Reading a helical binder site on a phage zinc ribbon protein

The target is a zinc ribbon domain-containing protein from unclassified Caudoviricetes, the tailed phages. The binder is an 80-residue helical miniprotein. The site poses a mixed chemical problem: greasy helical surface lies close to both lysines and acidic residues. A binder must cover the grease without burying charge and still deal with the charged rim. Structures and binding outcomes alike are computed from predicted complexes; nothing here has been measured.

Target sequence: MDQCYKCRRAIPTYETNVGRNNEDLCNACYSDQTNSTLTDIQLAAKIQKFALDINRGLTYPLESLDRLIELGEAAKKFKEEN

Starting binder sequence: SMSPAEIRRELARLLREAPRMSPGEIERAAREFVARQTTPAARAALLDALLEELREYRRSGDVTPEILIFQAATFLILLQ

Folding the sequences together gives this model.
Amino acid sequence: MDQCYKCRRAIPTYETNVGRNNEDLCNACYSDQTNSTLTDIQLAAKIQKFALDINRGLTYPLESLDRLIELGEAAKKFKEEN
Amino acid sequence: SMSPAEIRRELARLLREAPRMSPGEIERAAREFVARQTTPAARAALLDALLEELREYRRSGDVTPEILIFQAATFLILLQ
Repeated sequence: MDQCYKCRRAIPTYETNVGRNNEDLCNACYSDQTNSTLTDIQLAAKIQKFALDINRGLTYPLESLDRLIELGEAAKKFKEEN
Repeated sequence: SMSPAEIRRELARLLREAPRMSPGEIERAAREFVARQTTPAARAALLDALLEELREYRRSGDVTPEILIFQAATFLILLQ
């Protein structure tokens, strides 16, 4: 039996995952850590895509507005949660 | 740093001027505007003002490439 570093629950060895800092994590805490990392990457990719669209001259301004609104709302939620 | 009302007024002014600006002028204006917002409260107020303007342009449909470029550049710099 191992112990989850974050939630402190005893976990079977087959459920023990290695977190970013080499700590033992249960499936739930490991999944939370992995999903948070993917969300940060997804936000960065959306920002980079809009920067590329600035350089190319936008062809569909209303669709670009919708994307930019989506980006801004996601960024606002991210800052409020962190 | 600017108050929320001052931020909304300055953003509206810059958006009116953006169609007469080059891409380099737009980026510089966006960098200078974000740089003036030195507190987290001012940066949050700028993000809110940007969303208000985006929604207004989306409702009207009266948007130019320069306006989009300024708004996107301002978001990119603000989110750094």

On the target, Leu43, Ala44, Ile47, Phe50, Ala51, Ile54, Leu65, Leu68 and Ile69 offer the greasy surface. Lys76 and Lys79 supply positive charge, Asp66 and Glu73 negative charge. Both chains are numbered sequentially, so each residue below is assigned to its chain. Each variant is compared with the working design, the best binder so far.

1. The first variant combines Val63→Met in a binder loop with Leu76→Tyr and Leu79→Lys in helix 4. In terms of predicted binding, the set is neither a gain nor a loss relative to the working design. The starting binder has no reliably placed pose on the target, and neither does this variant, so no contact can be read at any of the three positions. Two greasy side chains become polar or charged, but the model cannot say what that costs. The starting design stays.

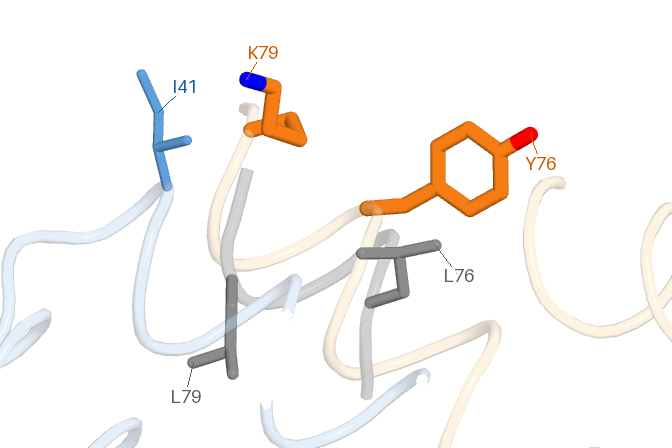
Binder replacements Leu79→Lys and Leu76→Tyr near target Ile41, with the old binder laid onto the new pose; old side chains are gray, new ones orange and target residues blue. The close-ups each come from a single predicted structure, whose polar contacts are dashed; the text follows the consensus of the predictions, so the two can differ.

2. The next variant carries Leu54→Phe in helix 3 and Leu76→Val in helix 4. The pair is predicted to render the binder less potent at binding the target. One replacement adds an aromatic ring, the other trims a greasy side chain. Neither the old nor the new residues have dependable contacts, so the drop has no visible structural cause. The starting design is kept.

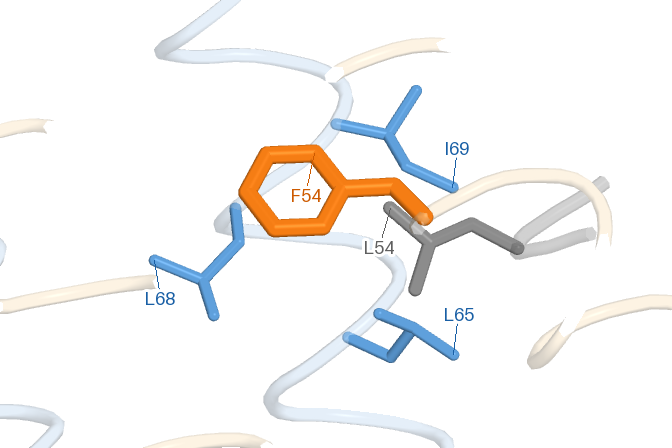
Binder replacement Leu54→Phe, drawn with target Leu65, Leu68 and Ile69.

3. Here Leu54→Thr and Arg58→Lys, both in helix 3, join Val63→Leu in the loop. If this trio is engineered into the binder, the model expects the target to find it a looser partner. Leu54→Thr swaps a greasy side chain for a smaller, more polar one, while Arg58→Lys preserves positive charge. With the pose still unsettled before and after, the loss cannot be assigned to any of them. Nothing is carried forward.

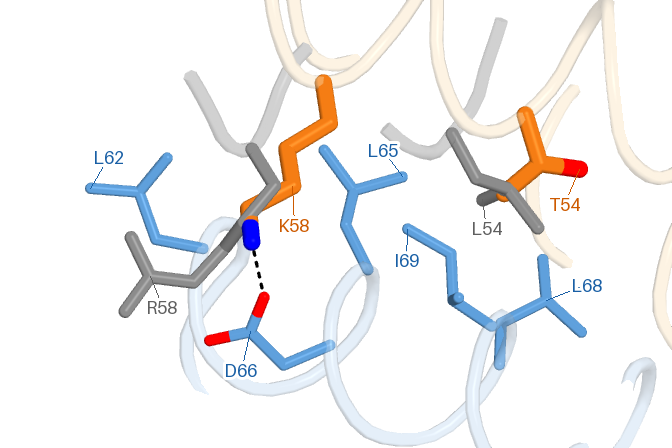
Binder replacements Arg58→Lys and Leu54→Thr, drawn with target Leu62, Leu65, Asp66, Leu68 and Ile69.

4. This variant brings together Tyr57→Asn and Arg58→Thr in helix 3 and Ala72→Met in helix 4. The combination makes predicted binding weaker. It removes an aromatic ring and a positive charge, and puts a long side chain where a tiny one was. No contact is trustworthy in either version, so these changes describe the variant without explaining its result. The starting design remains in place.

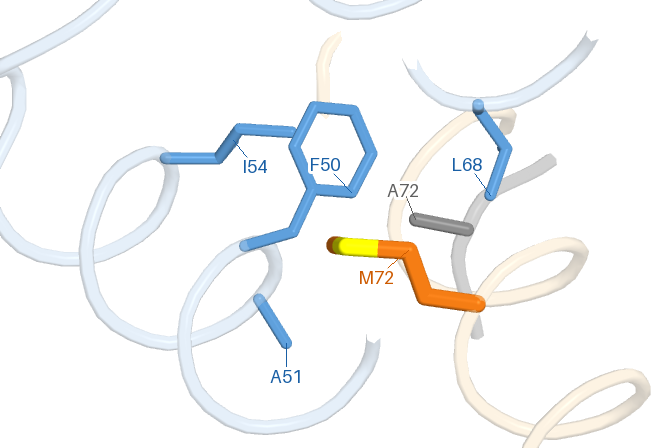
Binder replacement Ala72→Met, drawn with target Phe50, Ala51, Ile54 and Leu68.

5. Two helix 4 replacements come next, Ala73→Asn and Leu79→Met. Binding-wise, the variant is predicted to be unchanged. The contacts do become readable: binder Met79 lies against target Asp40, Leu43, Ala75 and Lys79, while Asn73 has no lasting contact. Methionine is greasy and flexible, which plausibly suits this mixed patch, yet a readable contact is not the same as a better binder. The starting design stays.

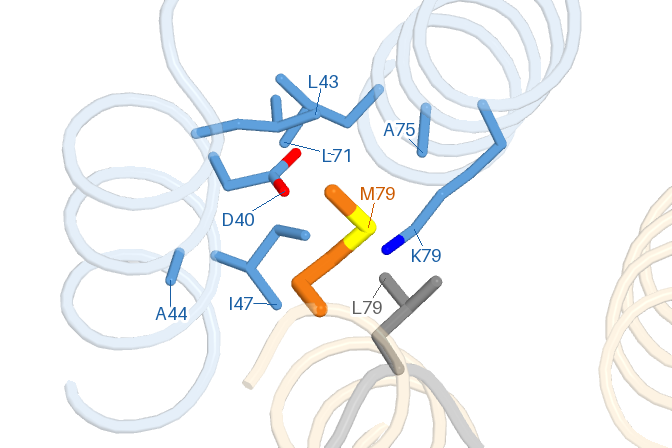
Binder replacement Leu79→Met, drawn with target Asp40, Leu43, Ala44, Ile47, Leu71, Ala75 and Lys79.

6. The variant pairs Leu51→Arg in helix 3 with Leu78→Trp in helix 4. In terms of predicted binding, it is a step backward from the working design. One greasy side chain gains a positive charge, and another becomes a large aromatic. The placement is uncertain both before and after, so the contacts offer no explanation. Neither replacement is kept.

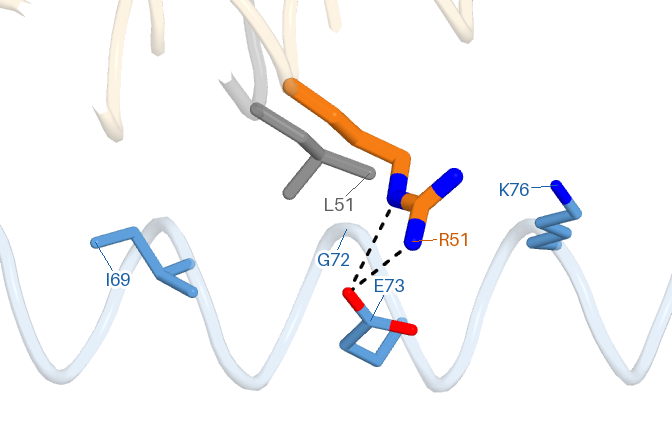
Binder replacement Leu51→Arg, drawn with target Ile69, Gly72, Glu73 and Lys76.

7. Leu51→Phe and Arg58→Gln in helix 3 are combined with Phe75→Met in helix 4. The set is predicted to render the binder less potent at binding the target. Position 51 stays greasy but gains a ring, position 58 loses its charge, and position 75 loses its ring. Again there is no dependable pose in which to see the consequences, and the three effects cannot be separated. The starting design carries on.

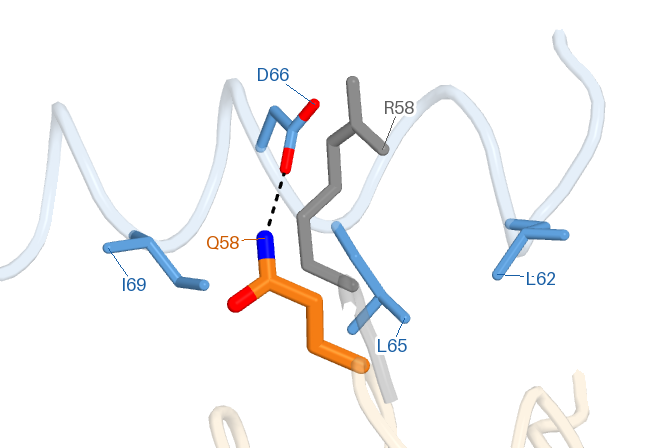
Binder replacement Arg58→Gln, drawn with target Leu62, Leu65, Asp66 and Ile69.

8. Leu51→Lys in helix 3 is tried with Val63→Thr in the loop. If the pair is engineered into the binder, the target is expected to find it a looser partner. Both replacements trade grease for polarity, one of them adding a full charge. The model settles on no contact for either residue, old or new, so the cause stays open. The working design is still the starting one.

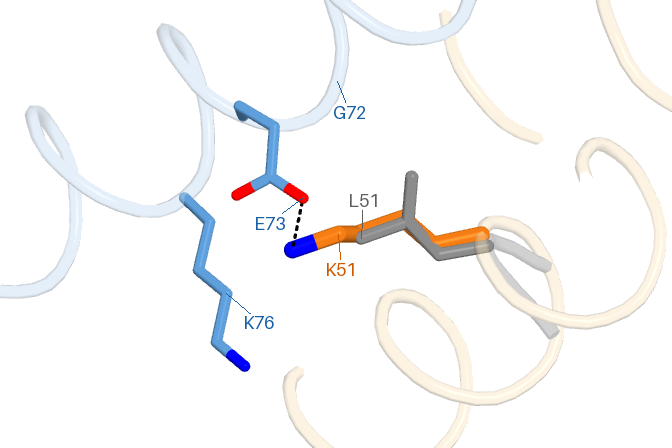
Binder replacement Leu51→Lys near target Gly72, Glu73 and Lys76, with the old binder laid onto the new pose.

9. This variant holds Ala45→Phe and Leu47→Arg in helix 3 and Ile69→Tyr in helix 4. Together they make predicted binding much stronger. The earlier side chains had no dependable contacts. Now binder Arg47 lies along target Lys76 and Lys79, and binder Tyr69 covers target Ala51 and Asn55; Phe45 makes no steady contact. Tyrosine, part aromatic and part polar, plausibly suits that pairing of a small greasy residue with a polar one. The share of each replacement is unknown, and all three enter the working design.

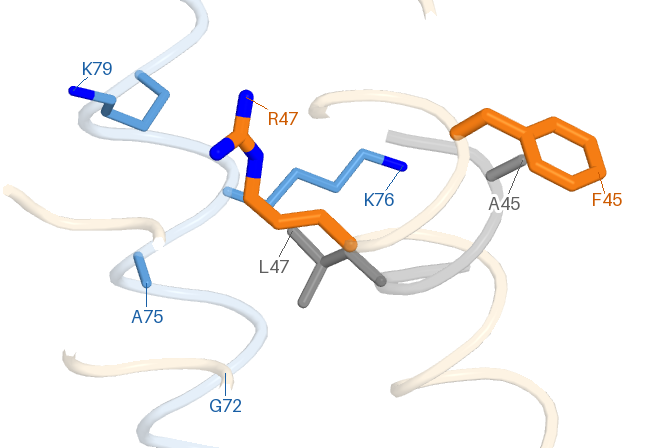
Binder replacements Leu47→Arg and Ala45→Phe, drawn with target Gly72, Ala75, Lys76 and Lys79.

10. Arg47→His in helix 3 accompanies Ala72→Asp in helix 4. Binding-wise, the variant is predicted to be impaired. Arg47 had rested on target Lys76 and Lys79; His47 keeps Lys76, adds Ala75 and hydrogen-bonds to the backbone of Gly72. Ala72 had touched target Phe50; Asp72 reaches Ile47, Phe50 and Leu68 and hydrogen-bonds to the backbone of Ala51. Placing an acid among greasy residues is a likely cost. Elsewhere, binder Leu68 loses target Phe50 and Ile54. Both replacements are dropped.

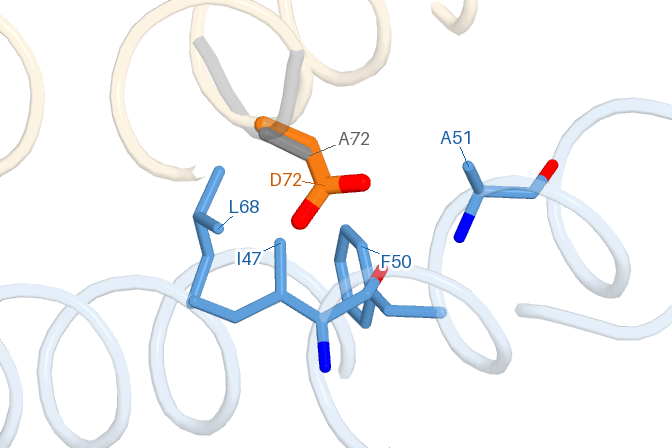
Binder replacement Ala72→Asp, drawn with target Ile47, Phe50, Ala51 and Leu68.

11. Asp48→Thr in helix 3 is paired with Gly61→Arg in the loop. In terms of predicted binding, the pair is an improvement over the working design. Asp48 had formed a salt bridge with target Lys76, and Thr48 only grazes that lysine. Gly61 had brushed target Leu62, which Arg61 now covers more fully. The longer side chain at 61 may outweigh the lost salt bridge, though the two were not tested apart. Both are carried forward.

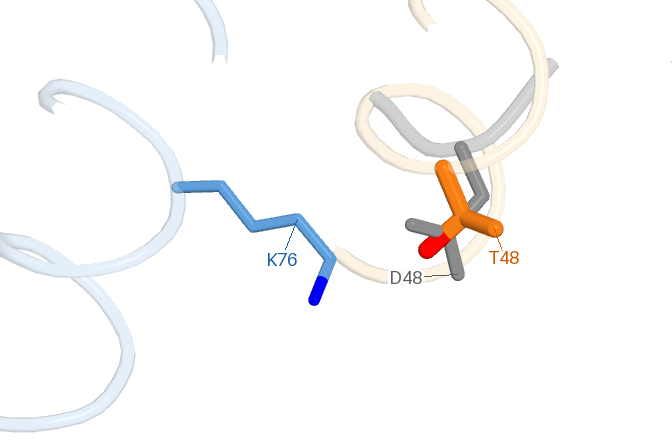
Binder replacement Asp48→Thr, drawn with target Lys76.

12. The variant unites Arg58→Trp in helix 3 with Pro65→His and Phe75→Asn in helix 4. It is predicted to render the binder far less potent at binding the target. In the working design, Arg58 forms a salt bridge with target Asp66, Pro65 sits against Pro61, and Phe75 covers Gly72. The variant has no dependable pose, so none of these contacts can be counted on. Tryptophan cannot replace arginine's charge opposite Asp66, a plausible part of the loss. All three are dropped.

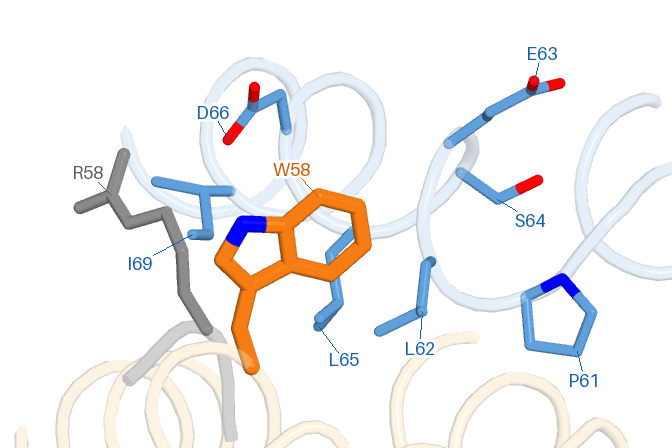
Binder replacement Arg58→Trp near target Pro61, Leu62, Glu63, Ser64, Leu65, Asp66 and Ile69, with the variant laid onto the earlier design's pose.

13. Arg61→Gln in the loop joins Phe75→Met and Leu78→Gln in helix 4. If the trio is engineered into the binder, the target is expected to find it a far looser partner. Locally, little changes: Gln61 still covers target Leu62, Met75 keeps Gly72 and adds Leu68, and Gln78, like Leu78, only grazes Lys79. Elsewhere, binder Leu76 loses target Ile47, and the backbone of binder Leu79 loses a hydrogen bond to target Lys79. These losses hardly account for so large a drop. The working design stands.

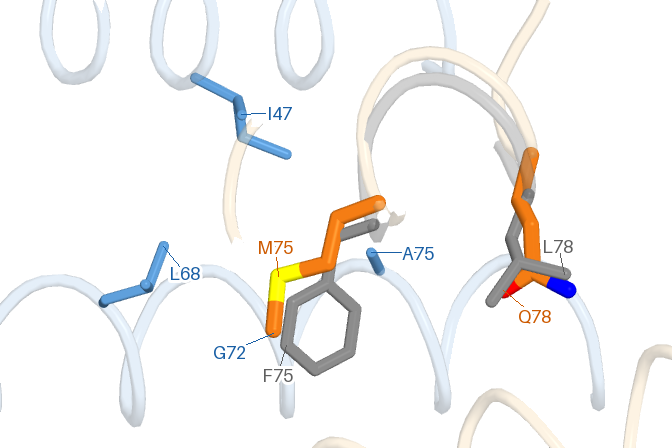
Binder replacements Phe75→Met and Leu78→Gln, drawn with target Ile47, Leu68, Gly72 and Ala75.

14. Leu51→Tyr in helix 3 is combined with Leu68→Gln in helix 4. The pair makes predicted binding far weaker. Leu51 had nestled among target Ile69, Gly72, Glu73 and Lys76, while binder Leu68 covered Ile54, Pro61 and Leu65. With the variant, the model no longer places either residue reliably. Swapping leucine for polar glutamine against such greasy neighbors is a plausible cost, but the blame cannot be divided. Neither is kept.

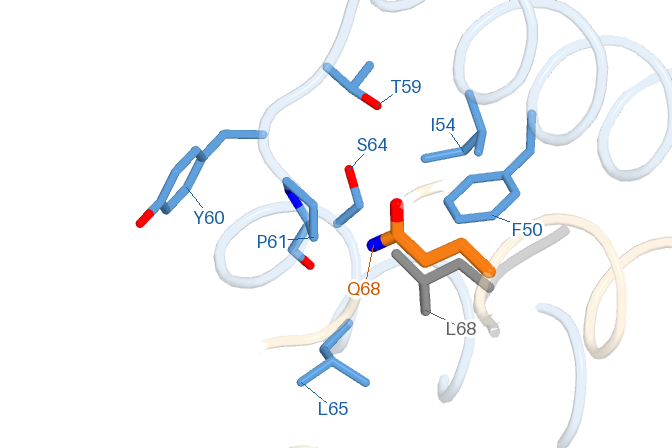
Binder replacement Leu68→Gln near target Phe50, Ile54, Thr59, Tyr60, Pro61, Ser64 and Leu65, with the variant laid onto the earlier design's pose.

15. Here Thr48→Ala in helix 3 meets Ala72→Val and Leu78→Ile in helix 4. Binding-wise, the variant is predicted to be severely impaired. Thr48 and Leu78 had only light contact with target Lys76 and Lys79 respectively, while Ala72 sat against Phe50. No reliable placement survives. The replacements look mild, but valine is bulkier than alanine, and crowding near Phe50 is one possible reason. The working design is unchanged.

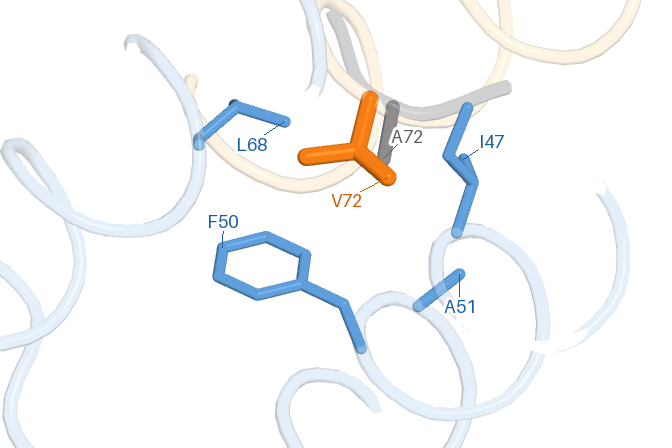
Binder replacement Ala72→Val near target Ile47, Phe50, Ala51 and Leu68, with the variant laid onto the earlier design's pose.

16. Pro23→Gly in helix 2, Val63→Ile in the loop and Leu68→Glu in helix 4 are tried together. In terms of predicted binding, the set is a step backward from the working design. Gly23 loses Pro23's contact with target Asn55, and Ile63 keeps Leu65 but loses Pro61. Binder Glu68 keeps Ile54, reaches target Leu68, and hydrogen-bonds to Ser64 and to the backbone of Leu65. Those polar gains probably do not repay placing a charge on greasy surface. None is carried forward.

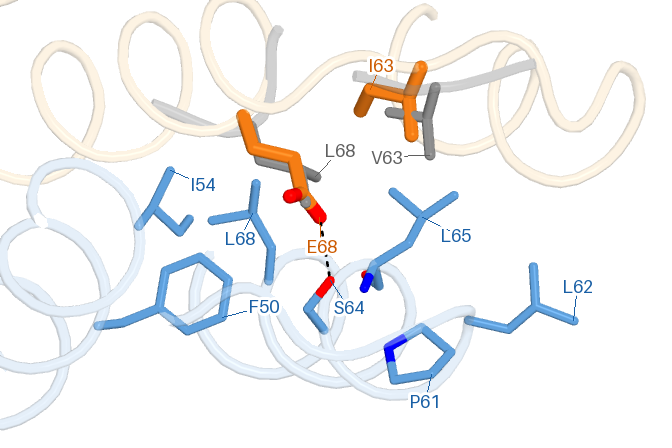
Binder replacements Leu68→Glu and Val63→Ile, drawn with target Phe50, Ile54, Pro61, Leu62, Ser64, Leu65 and Leu68.

17. The variant carries Thr48→Ser and Tyr57→Leu in helix 3 with Thr64→Ser in the loop. It is predicted to render the binder less potent at binding the target. Ser48 still grazes target Lys76, and Leu57 still covers Leu65 as Tyr57 did, but Ser64 loses a light touch on Pro61. Elsewhere, Arg47 lets go of Lys76 and Pro65 of Pro61. Smaller side chains at 48 and 64 may hold the edge less well. The working design is retained.

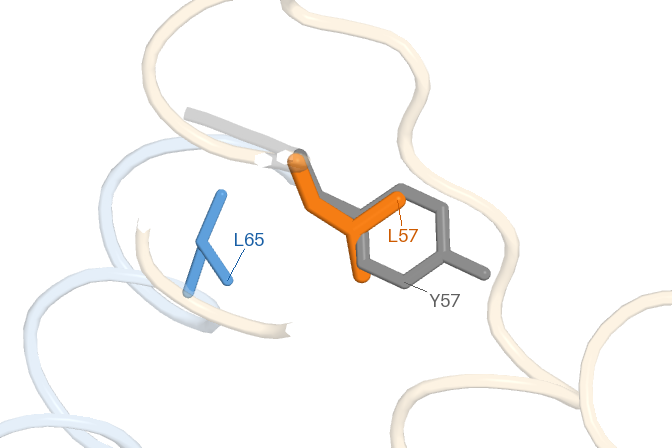
Binder replacement Tyr57→Leu, drawn with target Leu65.

18. Arg13→Glu in helix 1, Glu56→Lys in helix 3 and Gln71→Gly in helix 4 make up this variant. If they are engineered into the binder, the target is expected to find it a tighter partner. Positions 13 and 56 have no steady target contact before or after, and Gly71 grazes target Leu68 just as Gln71 did. Elsewhere, Arg58 gains contact with Asp66 and Phe75 with Leu68, while Tyr57 loses Leu65. The replaced side chains do not themselves explain the gain. All three are kept.

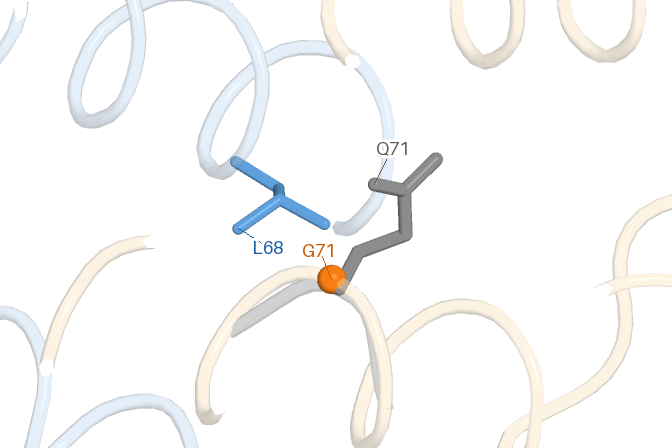
Binder replacement Gln71→Gly, drawn with target Leu68.

This last variant is the best design overall, and it is predicted to bind far better than the starting one.

Final binder sequence: SMSPAEIRRELAELLREAPRMSPGEIERAAREFVARQTTPAARAFLRTALLEELRKYRRSRDVTPEILYFGAATFLILLQ

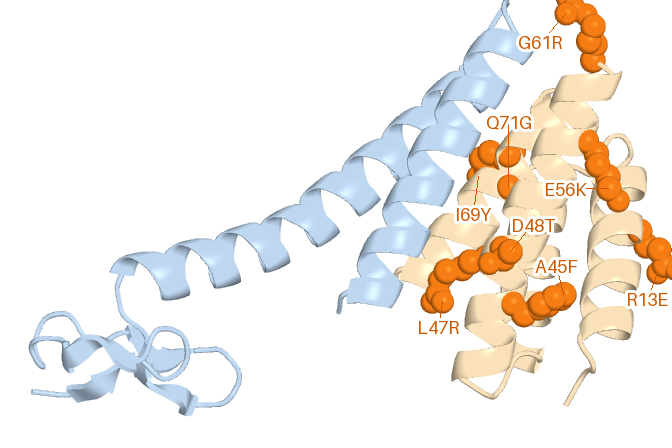
The whole final complex, with the target pale blue, the binder pale orange and the side chains that differ from the start shown as orange spheres.

What this target wants from a binder, as far as the predictions show, is a greasy core with selected polar and charged side chains around it. Binder Leu51, Leu54, Leu68, Leu76 and Leu79 carry much of that core. The predictions favor leucine at 51, 54 and 68, where every replacement tried came with a loss, though always alongside other changes. Positions 76 and 79 are less settled: Tyr76 with Lys79, and Met79 in another variant, left the outcome level, but only before the pose was established.

Alanine is favored at 72, against target Phe50. Methionine, aspartate and valine all accompanied losses there, and all are larger. Phenylalanine is favored at 75, where methionine and asparagine fared worse in company. Tyr69 suits target Ala51 and Asn55, though it arrived with two other replacements.

At the charged rim, Arg58 faces Asp66 and Arg55 pairs with Glu73. Lysine, threonine, glutamine and tryptophan at 58 all accompanied losses, so positive charge alone may not be enough. Arg47 lies along Lys76 and Lys79 despite their like charge, and Arg61 covers Leu62; both belong to improved sets, but neither was isolated.

The predictions advise against placing acids or other polar groups on the greasy surface, adding bulk at 72, or changing several core positions at once. They also caution against judging a design by contact counts alone: one improvement gave up a salt bridge, and another came from positions that hardly meet the target.